Biochemist: The target is a bacterial ParE-like toxin domain from a type II toxin-antitoxin system: MSYKDSYHPRVKSDLKKIDIGAAREIHDIHVEIILKNPYVPEELYGDLKGVRSYHFKKNKVDYRIAYSINDNEKVIYFLMIGKRENFYEILRRRLT

Our starting nanobody, numbered sequentially rather than by an antibody scheme, is: EVQLVESGGGLVQAGGSLRLSCVASGIPFGWFPQAWYRQPPGNERDWVATISSSSTDYADSVKGRFTVSRDNAKNTLYLQMNSLEPEDTATYYCWDDFSEIWGQGTLVTVSS

The predicted pose of the binder on its target:
């Protein structure tokens, strides 16, 4: 049985800051890849333990998709989507 | 640019049916909730129905008569309206939660 997606409230604003073509690609391709294989992207360390980060490039821009896995409920909780620059610093602030 | 275009409104007799469509362009369709609202003449805009990835929900006044659906491949939101009553007369608007925009509206007139 596949995982369902769910989203942190601030992900909508994350997606509004991203080029519309990239946001569409995230929706159509990258979210689906994550839902099918959520353990493939590596788990982060330290104060971000339990969070995984998926990486992709589009038009020479590096993107990150941070999420956590609720395996009991079969839900992937998407925490943040954005460009590489300061991504994990911003993510930490979002989670505190 | 992001656009929502409603269609399918018109004049219909009470007891009749209409199907409204809202075509979206320039947005990730199906990701966030979308809704139908209506504005009766001289009144405020009222919520009618919402569709999300996991559920549909309806105002009490339309339950059992209206069905909201969407086709993400066609970027289209639908409202099937059955057993129409004169009180359903309004301009119907679609709403997209992601872009936070309204369509232009489509007028539905239900005559007795």
């Amino acid at each position: 049985m596949s995982y369902k997606d769910s989203y942190h409230p601030r992900v909508k604003s994350d997606l509004k800051k991203i080029d519309i073509g990239a946001a569409r690609e995230i929706h159509d391709i990258h979210v689906e890849i994550i839902l099918k294989n959520p353990y493939v992207p590596e788990e982060l360390y330290g104060d971000l333990k339990g969070v995984r980060s998926y990486h992709f490039k589009k038009n020479k821009v590096d993107y990150r998709i941070a999420y956590s896995i609720n395996d009991n409920e079969k839900v992937i909780y998407f925490l943040m989507i954005g460009k590489r620059e300061n991504f994990y610093e911003i993510l930490r602030r979002r989670l505190t | 640019e992001v656009q929502l275009v409603e269609s399918g409104g018109g004049l219909v007799q009470a007891g009749g049916s209409l199907r409204l469509s809202c075509v979206a362009s320039g947005i990730p369709f199906g990701w966030f909730p979308q809704a139908w609202y209506r504005q009766p003449p001289g009144n405020e805009r009222d919520w009618v129905a919402t569709i999300s990835s996991s559920s549909t929900d309806y105002a009490d006044s339309v339950k059992g008569r209206f069905t909201v659906s969407r086709d993400n491949a066609k970027n289209t939101l639908y409202l099937q309206m059955n057993s129409l009553e004169p009180e359903d007369t309004a301009t119907y608007y679609c709403w997209d939660d992601f872009s936070e925009i309204w369509g232009q509206g489509t007028l539905v007139t239900v005559s007795s």

How does it sit?

Structural biologist: Mostly against a helical face. In CDR1, P28, W31 and F32 cover a patch including target Y7, L15 and I20. In CDR3, D97, F98 and E100 engage target K12 and K16. All structures and binding outcomes here are computed, not measured.

Biochemist: Take F29L and F32L in CDR1, with S52T in CDR2. F29 grazes target H27, F32 rests against K12 and L15, and S52 has no regular partner. Should this mutant bind worse?

Structural biologist: Yes, it is predicted to, and it finds no reliable pose. Any of the three could be responsible, so the starting design stays.

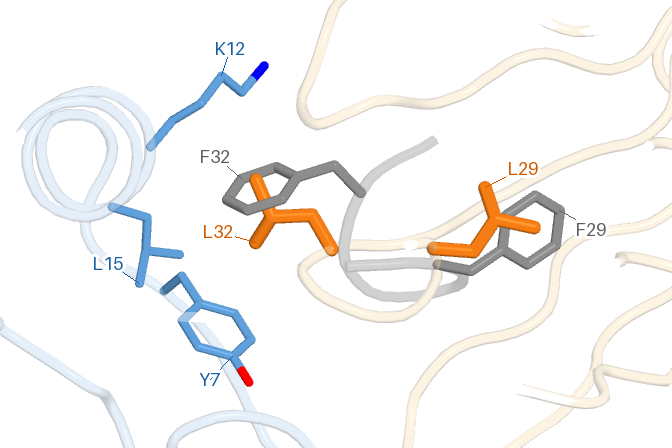
F32L and F29L near target Y7, K12 and L15, with old side chains gray, new ones orange and target residues blue. Here and below, any dashes link polar atoms that lie close in one sampled model; some don't hold up in repeat predictions, and the text doesn't count them.

Biochemist: W31 hydrogen-bonds to target Y7 and touches L15, I26 and H27, while S99 in CDR3 is free. With W31F and S99G, is the complex more or less stable?

Structural biologist: About equally stable, as modelled, so neither is kept. F31 loses the hydrogen bond but holds the hydrophobic patch, suggesting that bond is dispensable.

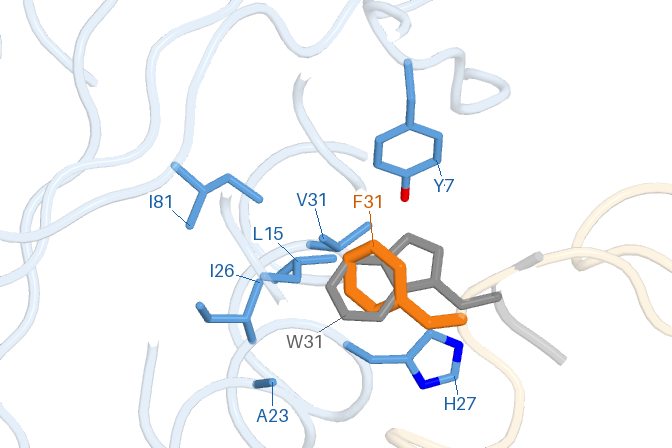
W31F near target Y7, L15, I26 and H27.

Biochemist: P28 touches target I20; F98 lies against K12, L15 and K16. Good or bad for binding: P28Y with F98L?

Structural biologist: Good, by prediction, and this becomes the best design so far. Y28 reaches target A23 and R24 and hydrogen-bonds to H27 and D28, while L98 keeps K12 and L15. The broader CDR1 contact may help, but the mutations aren't separated.

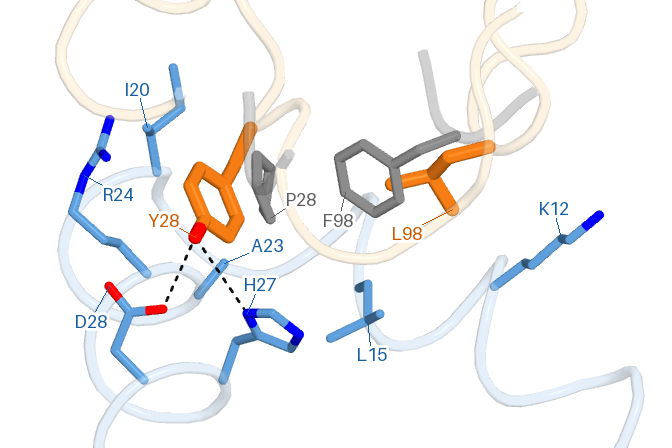
P28Y and F98L with target K12, L15, R24, H27 and D28.

Biochemist: G26 in CDR1 skims target I20, and L98 meets K12 and L15. Up, down or flat after G26F and L98R?

Structural biologist: Predicted binding is sharply down, with no dependable placement. Arginine beside the target's lysines may be repelled, or the loop may need glycine's flexibility.

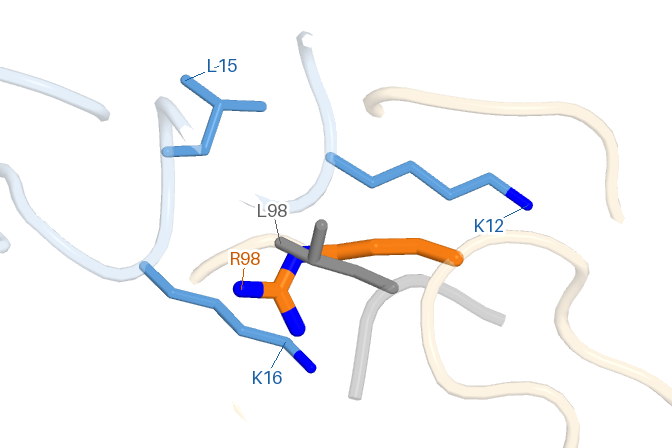
L98R near target K12, L15 and K16.

Biochemist: S54 in CDR2 has no lasting target contact. How is binding affected by S54T?

Structural biologist: Hardly at all in the prediction. Threonine finds no partner either, and serine stays.

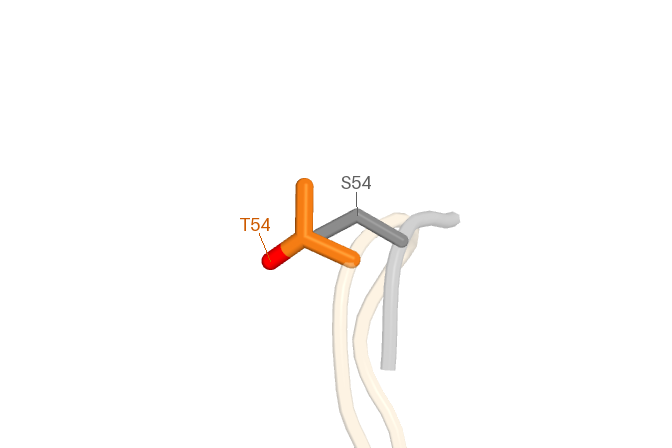
S54T, with no target residue close enough to draw.

Biochemist: F32 touches target Y7, K12 and L15, L98 shares the last two, and D97 salt-bridges K12. What affinity change is expected from F32L, D97F and L98I?

Structural biologist: A large predicted decrease, with no trustworthy pose. Removing the charge partner of K12 while reshaping its hydrophobic neighbours plausibly undoes that site.

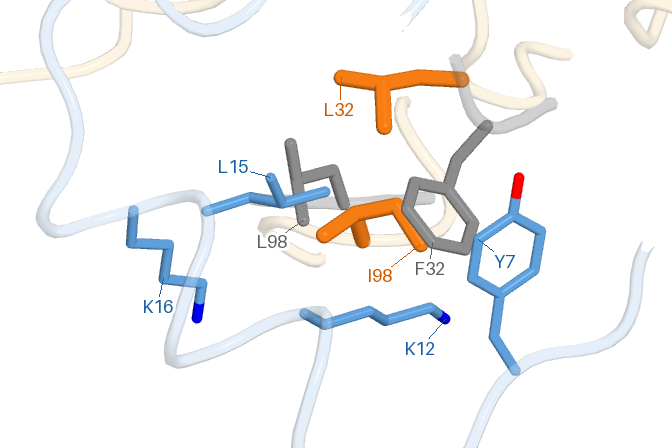
L98I and F32L, laid onto the earlier design's pose, near target Y7, K12, L15 and K16.

Biochemist: Y28 lies along target A23 and R24, hydrogen-bonding to H27 and D28. Should Y28Q bind worse than the best design so far?

Structural biologist: Yes, far worse by prediction, and its position is uncertain. Glutamine can hydrogen-bond too, so the missing ingredient is probably hydrophobic surface.

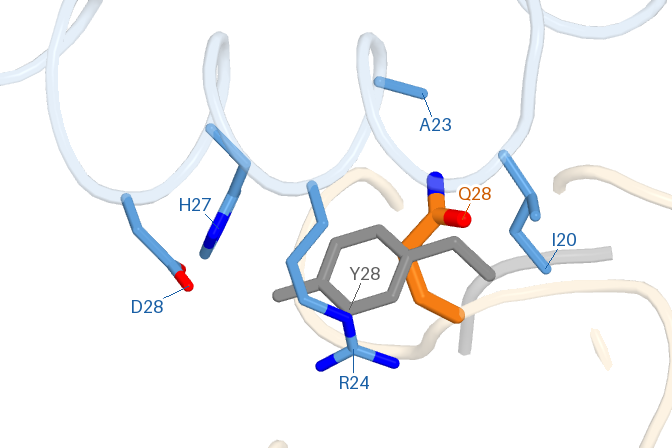
Y28Q near target A23, R24, H27 and D28.

Biochemist: F32 and L98 both cover target K12 and L15. Would F32W with L98A make the complex more or less stable?

Structural biologist: Much less stable, computationally, without a convincing pose. Tryptophan may crowd the site, or alanine may leave a gap.

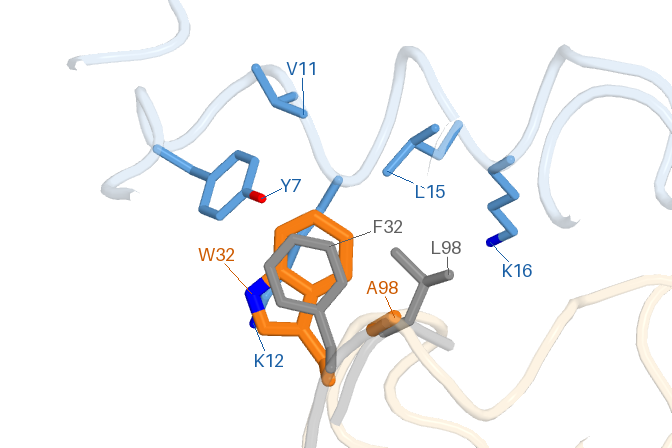
F32W and L98A near target Y7, K12 and L15.

Biochemist: W31 still hydrogen-bonds to target Y7 and now also reaches A23, V31 and I81. Is W31F alone good or bad?

Structural biologist: Predicted to be good, so we carry it forward. F31 keeps target Y7, L15, A23, I26 and H27, losing the hydrogen bond, V31 and I81. The smaller ring may fit better alongside Y28 and L98, though the contacts don't explain the gain.

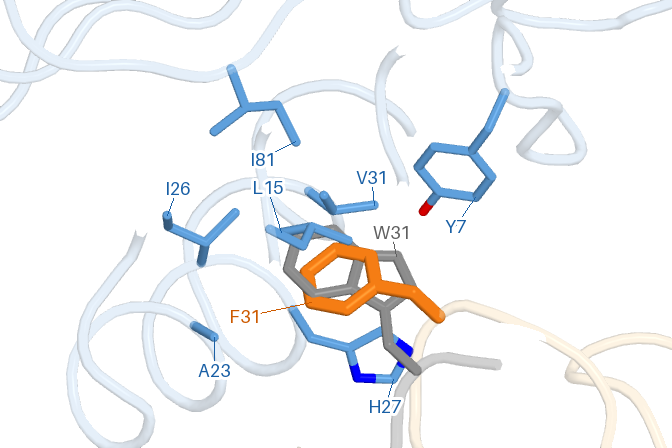
W31F among target Y7, L15, A23, I26, V31 and I81.

Biochemist: The backbone of G30 in CDR1 hydrogen-bonds to target H27. Up, down or flat after G30E?

Structural biologist: Far down in the prediction, with no settled pose. Glutamate may strain the loop or sit too near acidic target D28.

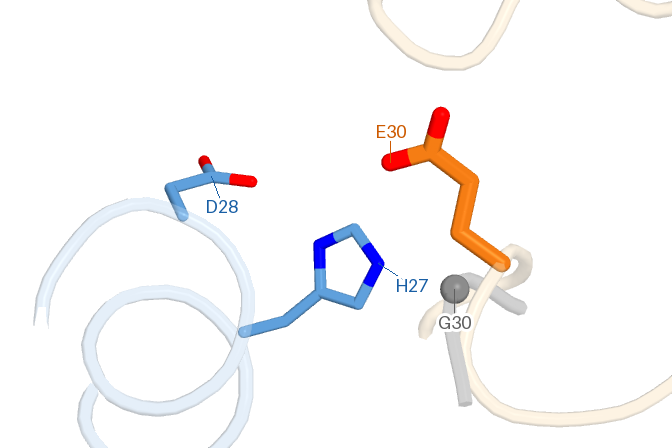
G30E near target H27 and D28.

Biochemist: Y28 spans target A23, R24, H27 and D28; L98 currently touches K12, L15 and K16. How do Y28L and L98F affect binding?

Structural biologist: Very negatively, as modelled. F98 regains a backbone hydrogen bond to target K16, but L28 only brushes H27, and binder F31 and F32 lose some contact. CDR1 may be seated less well.

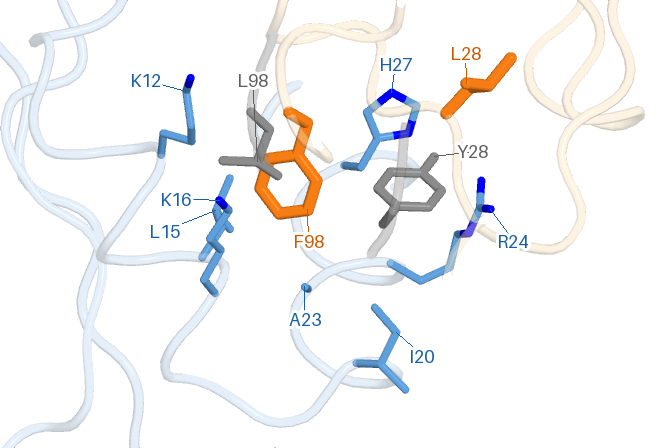
L98F and Y28L near target K16, R24 and H27.

Biochemist: What affinity change is expected from Y28S with F32V? Y28 holds the patch around target R24, and F32 touches Y7, V11, K12 and L15.

Structural biologist: A steep predicted decrease, and no clear placement. Both side chains shrink, probably leaving too little hydrophobic contact.

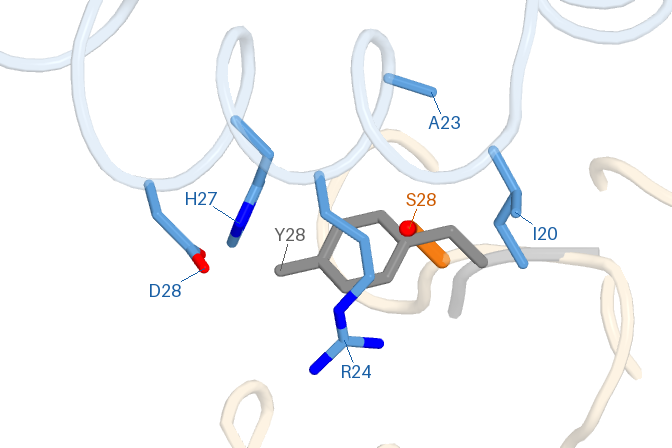
Y28S near target A23, R24, H27 and D28.

Biochemist: From those same Y28 and F32 contacts, consider Y28V and F32L, plus S53K in CDR2, where serine grazes target D5. Should that bind worse?

Structural biologist: Yes, it is expected to be far worse. V28 meets target I20, A23 and R24, and K53 touches D5 and salt-bridges E32. But L32 loses V11 and L15, which may outweigh those contacts.

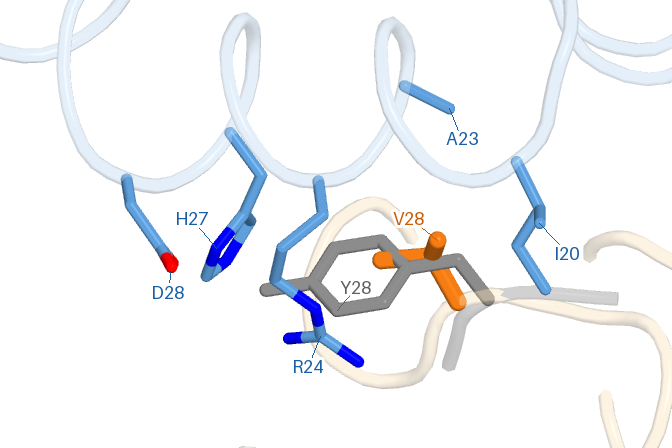
Y28V near target I20, A23 and R24.

Biochemist: Suppose F32L, at the patch around target L15, comes with S52T and S54T, both at positions without regular contacts. More or less stable?

Structural biologist: Much less stable in the prediction. L32 retains only target K12, and neither threonine engages. Losing the ring is the likeliest cause.

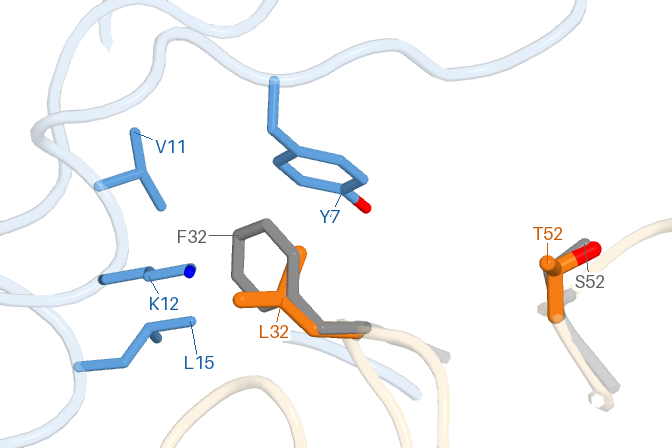
F32L and S52T, with target Y7, V11, K12 and L15.

Biochemist: Good or bad: F32Q with L98F, where both current residues cover target K12 and L15?

Structural biologist: Predicted to be very bad, with the pose unresolved. The starting design accommodates F98, so I suspect polar glutamine against that hydrophobic patch.

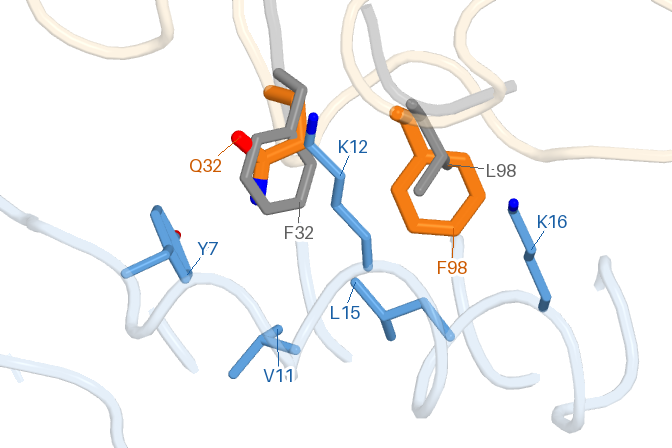
L98F and F32Q near target Y7, K12, L15 and K16.

Biochemist: F31 and F32 both touch target Y7 and L15, while E100 now has no steady partner. Up, down or flat after F31L, F32L and E100D?

Structural biologist: Modelled binding is far down, and no credible pose emerges. Two leucines probably cannot fill the space of two rings.

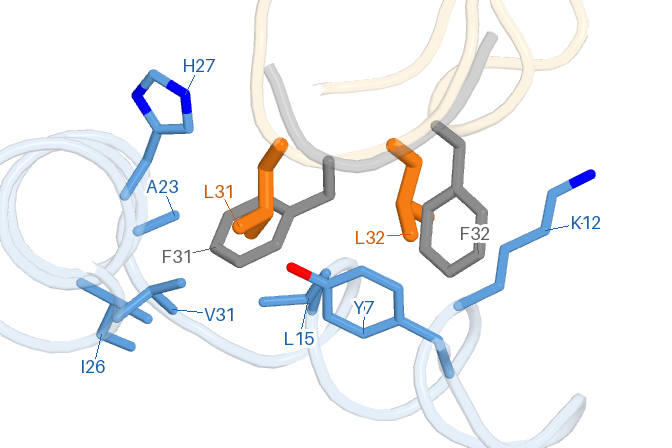
F31L and F32L near target Y7, L15, I26 and H27.

Biochemist: F31 sits among target Y7, L15 and I26, S53 skims D5, and E100 is free. How is binding affected by F31W, S53H and E100Y?

Structural biologist: Very negatively, by prediction. W31 recovers its hydrogen bond and wider reach, while H53 and Y100 merely graze target D5 and K12. This fits the earlier preference for F31, although the contacts don't explain so large a drop.

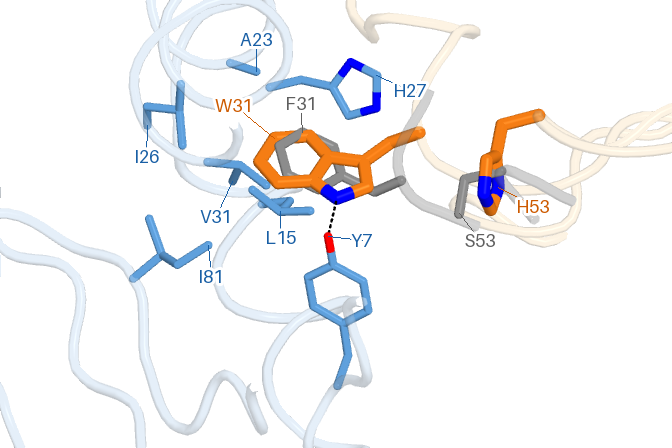
F31W and S53H, with target Y7, L15, V31 and I81.

Biochemist: Y28 still hydrogen-bonds to target H27 and D28, whereas F29 and S54 lack steady contacts. What affinity change is expected from Y28V, F29L and S54T?

Structural biologist: A large predicted increase, so all three are kept. V28 nestles against target I20, A23, R24 and H27, L29 brushes R24 and H27, and T54 touches K4. Framework N75 gains a hydrogen bond to target R24, while G30 loses its bond to H27. Compact valine may seat well when F32 is intact, but no mutation earns the credit alone.

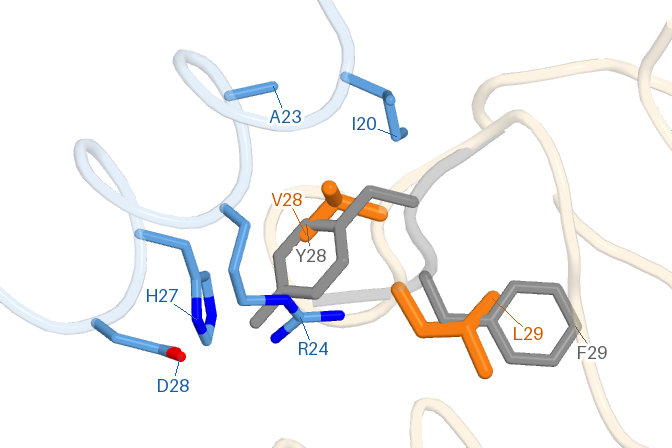
Y28V and F29L near target I20, A23, R24 and H27.

Biochemist: P33 in CDR1 makes no regular target contact. Should P33E bind worse?

Structural biologist: Yes, it is predicted to, so proline stays. Glutamate makes no contact either; perhaps proline shapes the loop next to F32.

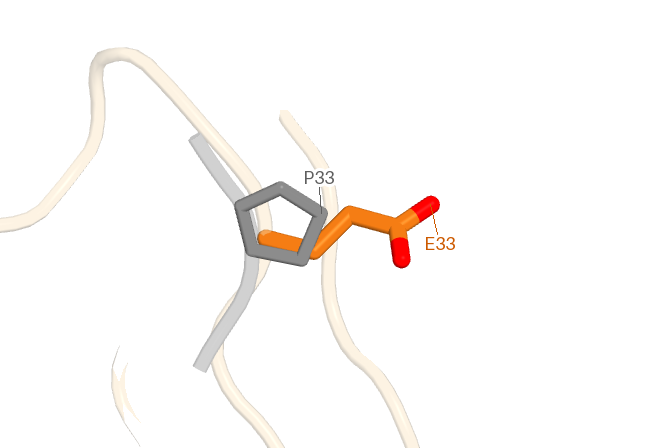
P33E, with no target residue near enough to show.

Biochemist: Which design comes out best overall?

Structural biologist: The one carrying P28V, F29L, W31F, S54T and F98L. It has a confidently modelled interface and is predicted to bind far better than the start: EVQLVESGGGLVQAGGSLRLSCVASGIVLGFFPQAWYRQPPGNERDWVATISSTSTDYADSVKGRFTVSRDNAKNTLYLQMNSLEPEDTATYYCWDDLSEIWGQGTLVTVSS

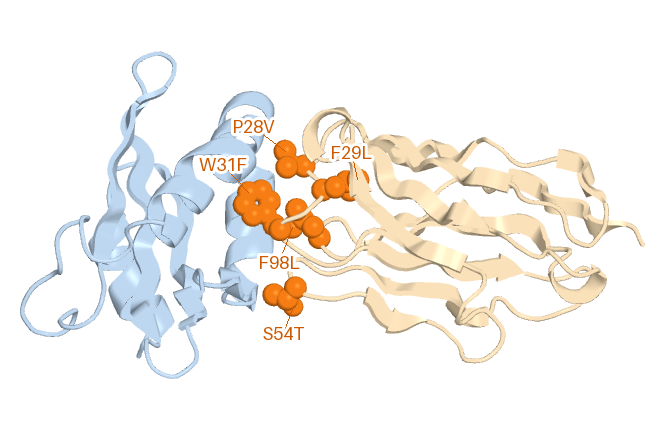
The final complex, target pale blue and binder pale orange, with side chains that differ from the start as orange spheres.

Biochemist: So what does this target want from a binder?

Structural biologist: The predictions favor phenylalanines at binder 31 and 32, covering target Y7, V11, L15 and I26. Position 28 suits valine, in the final combination, or tyrosine against target A23, R24 and H27. Binder L98 covers K12 and L15, and acidic D97 pairs with K12. At the edges, binder S53 and T54 meet target D5 and K4, and framework N72 and N75 hydrogen-bond to R24.

The predictions disfavor glutamine at 28 and glutamate at 30 or 33. Every mutant replacing F32 also fares worse, though that change never comes alone. Overall, they favor snug hydrophobic fit over simply adding bulk or hydrogen bonds.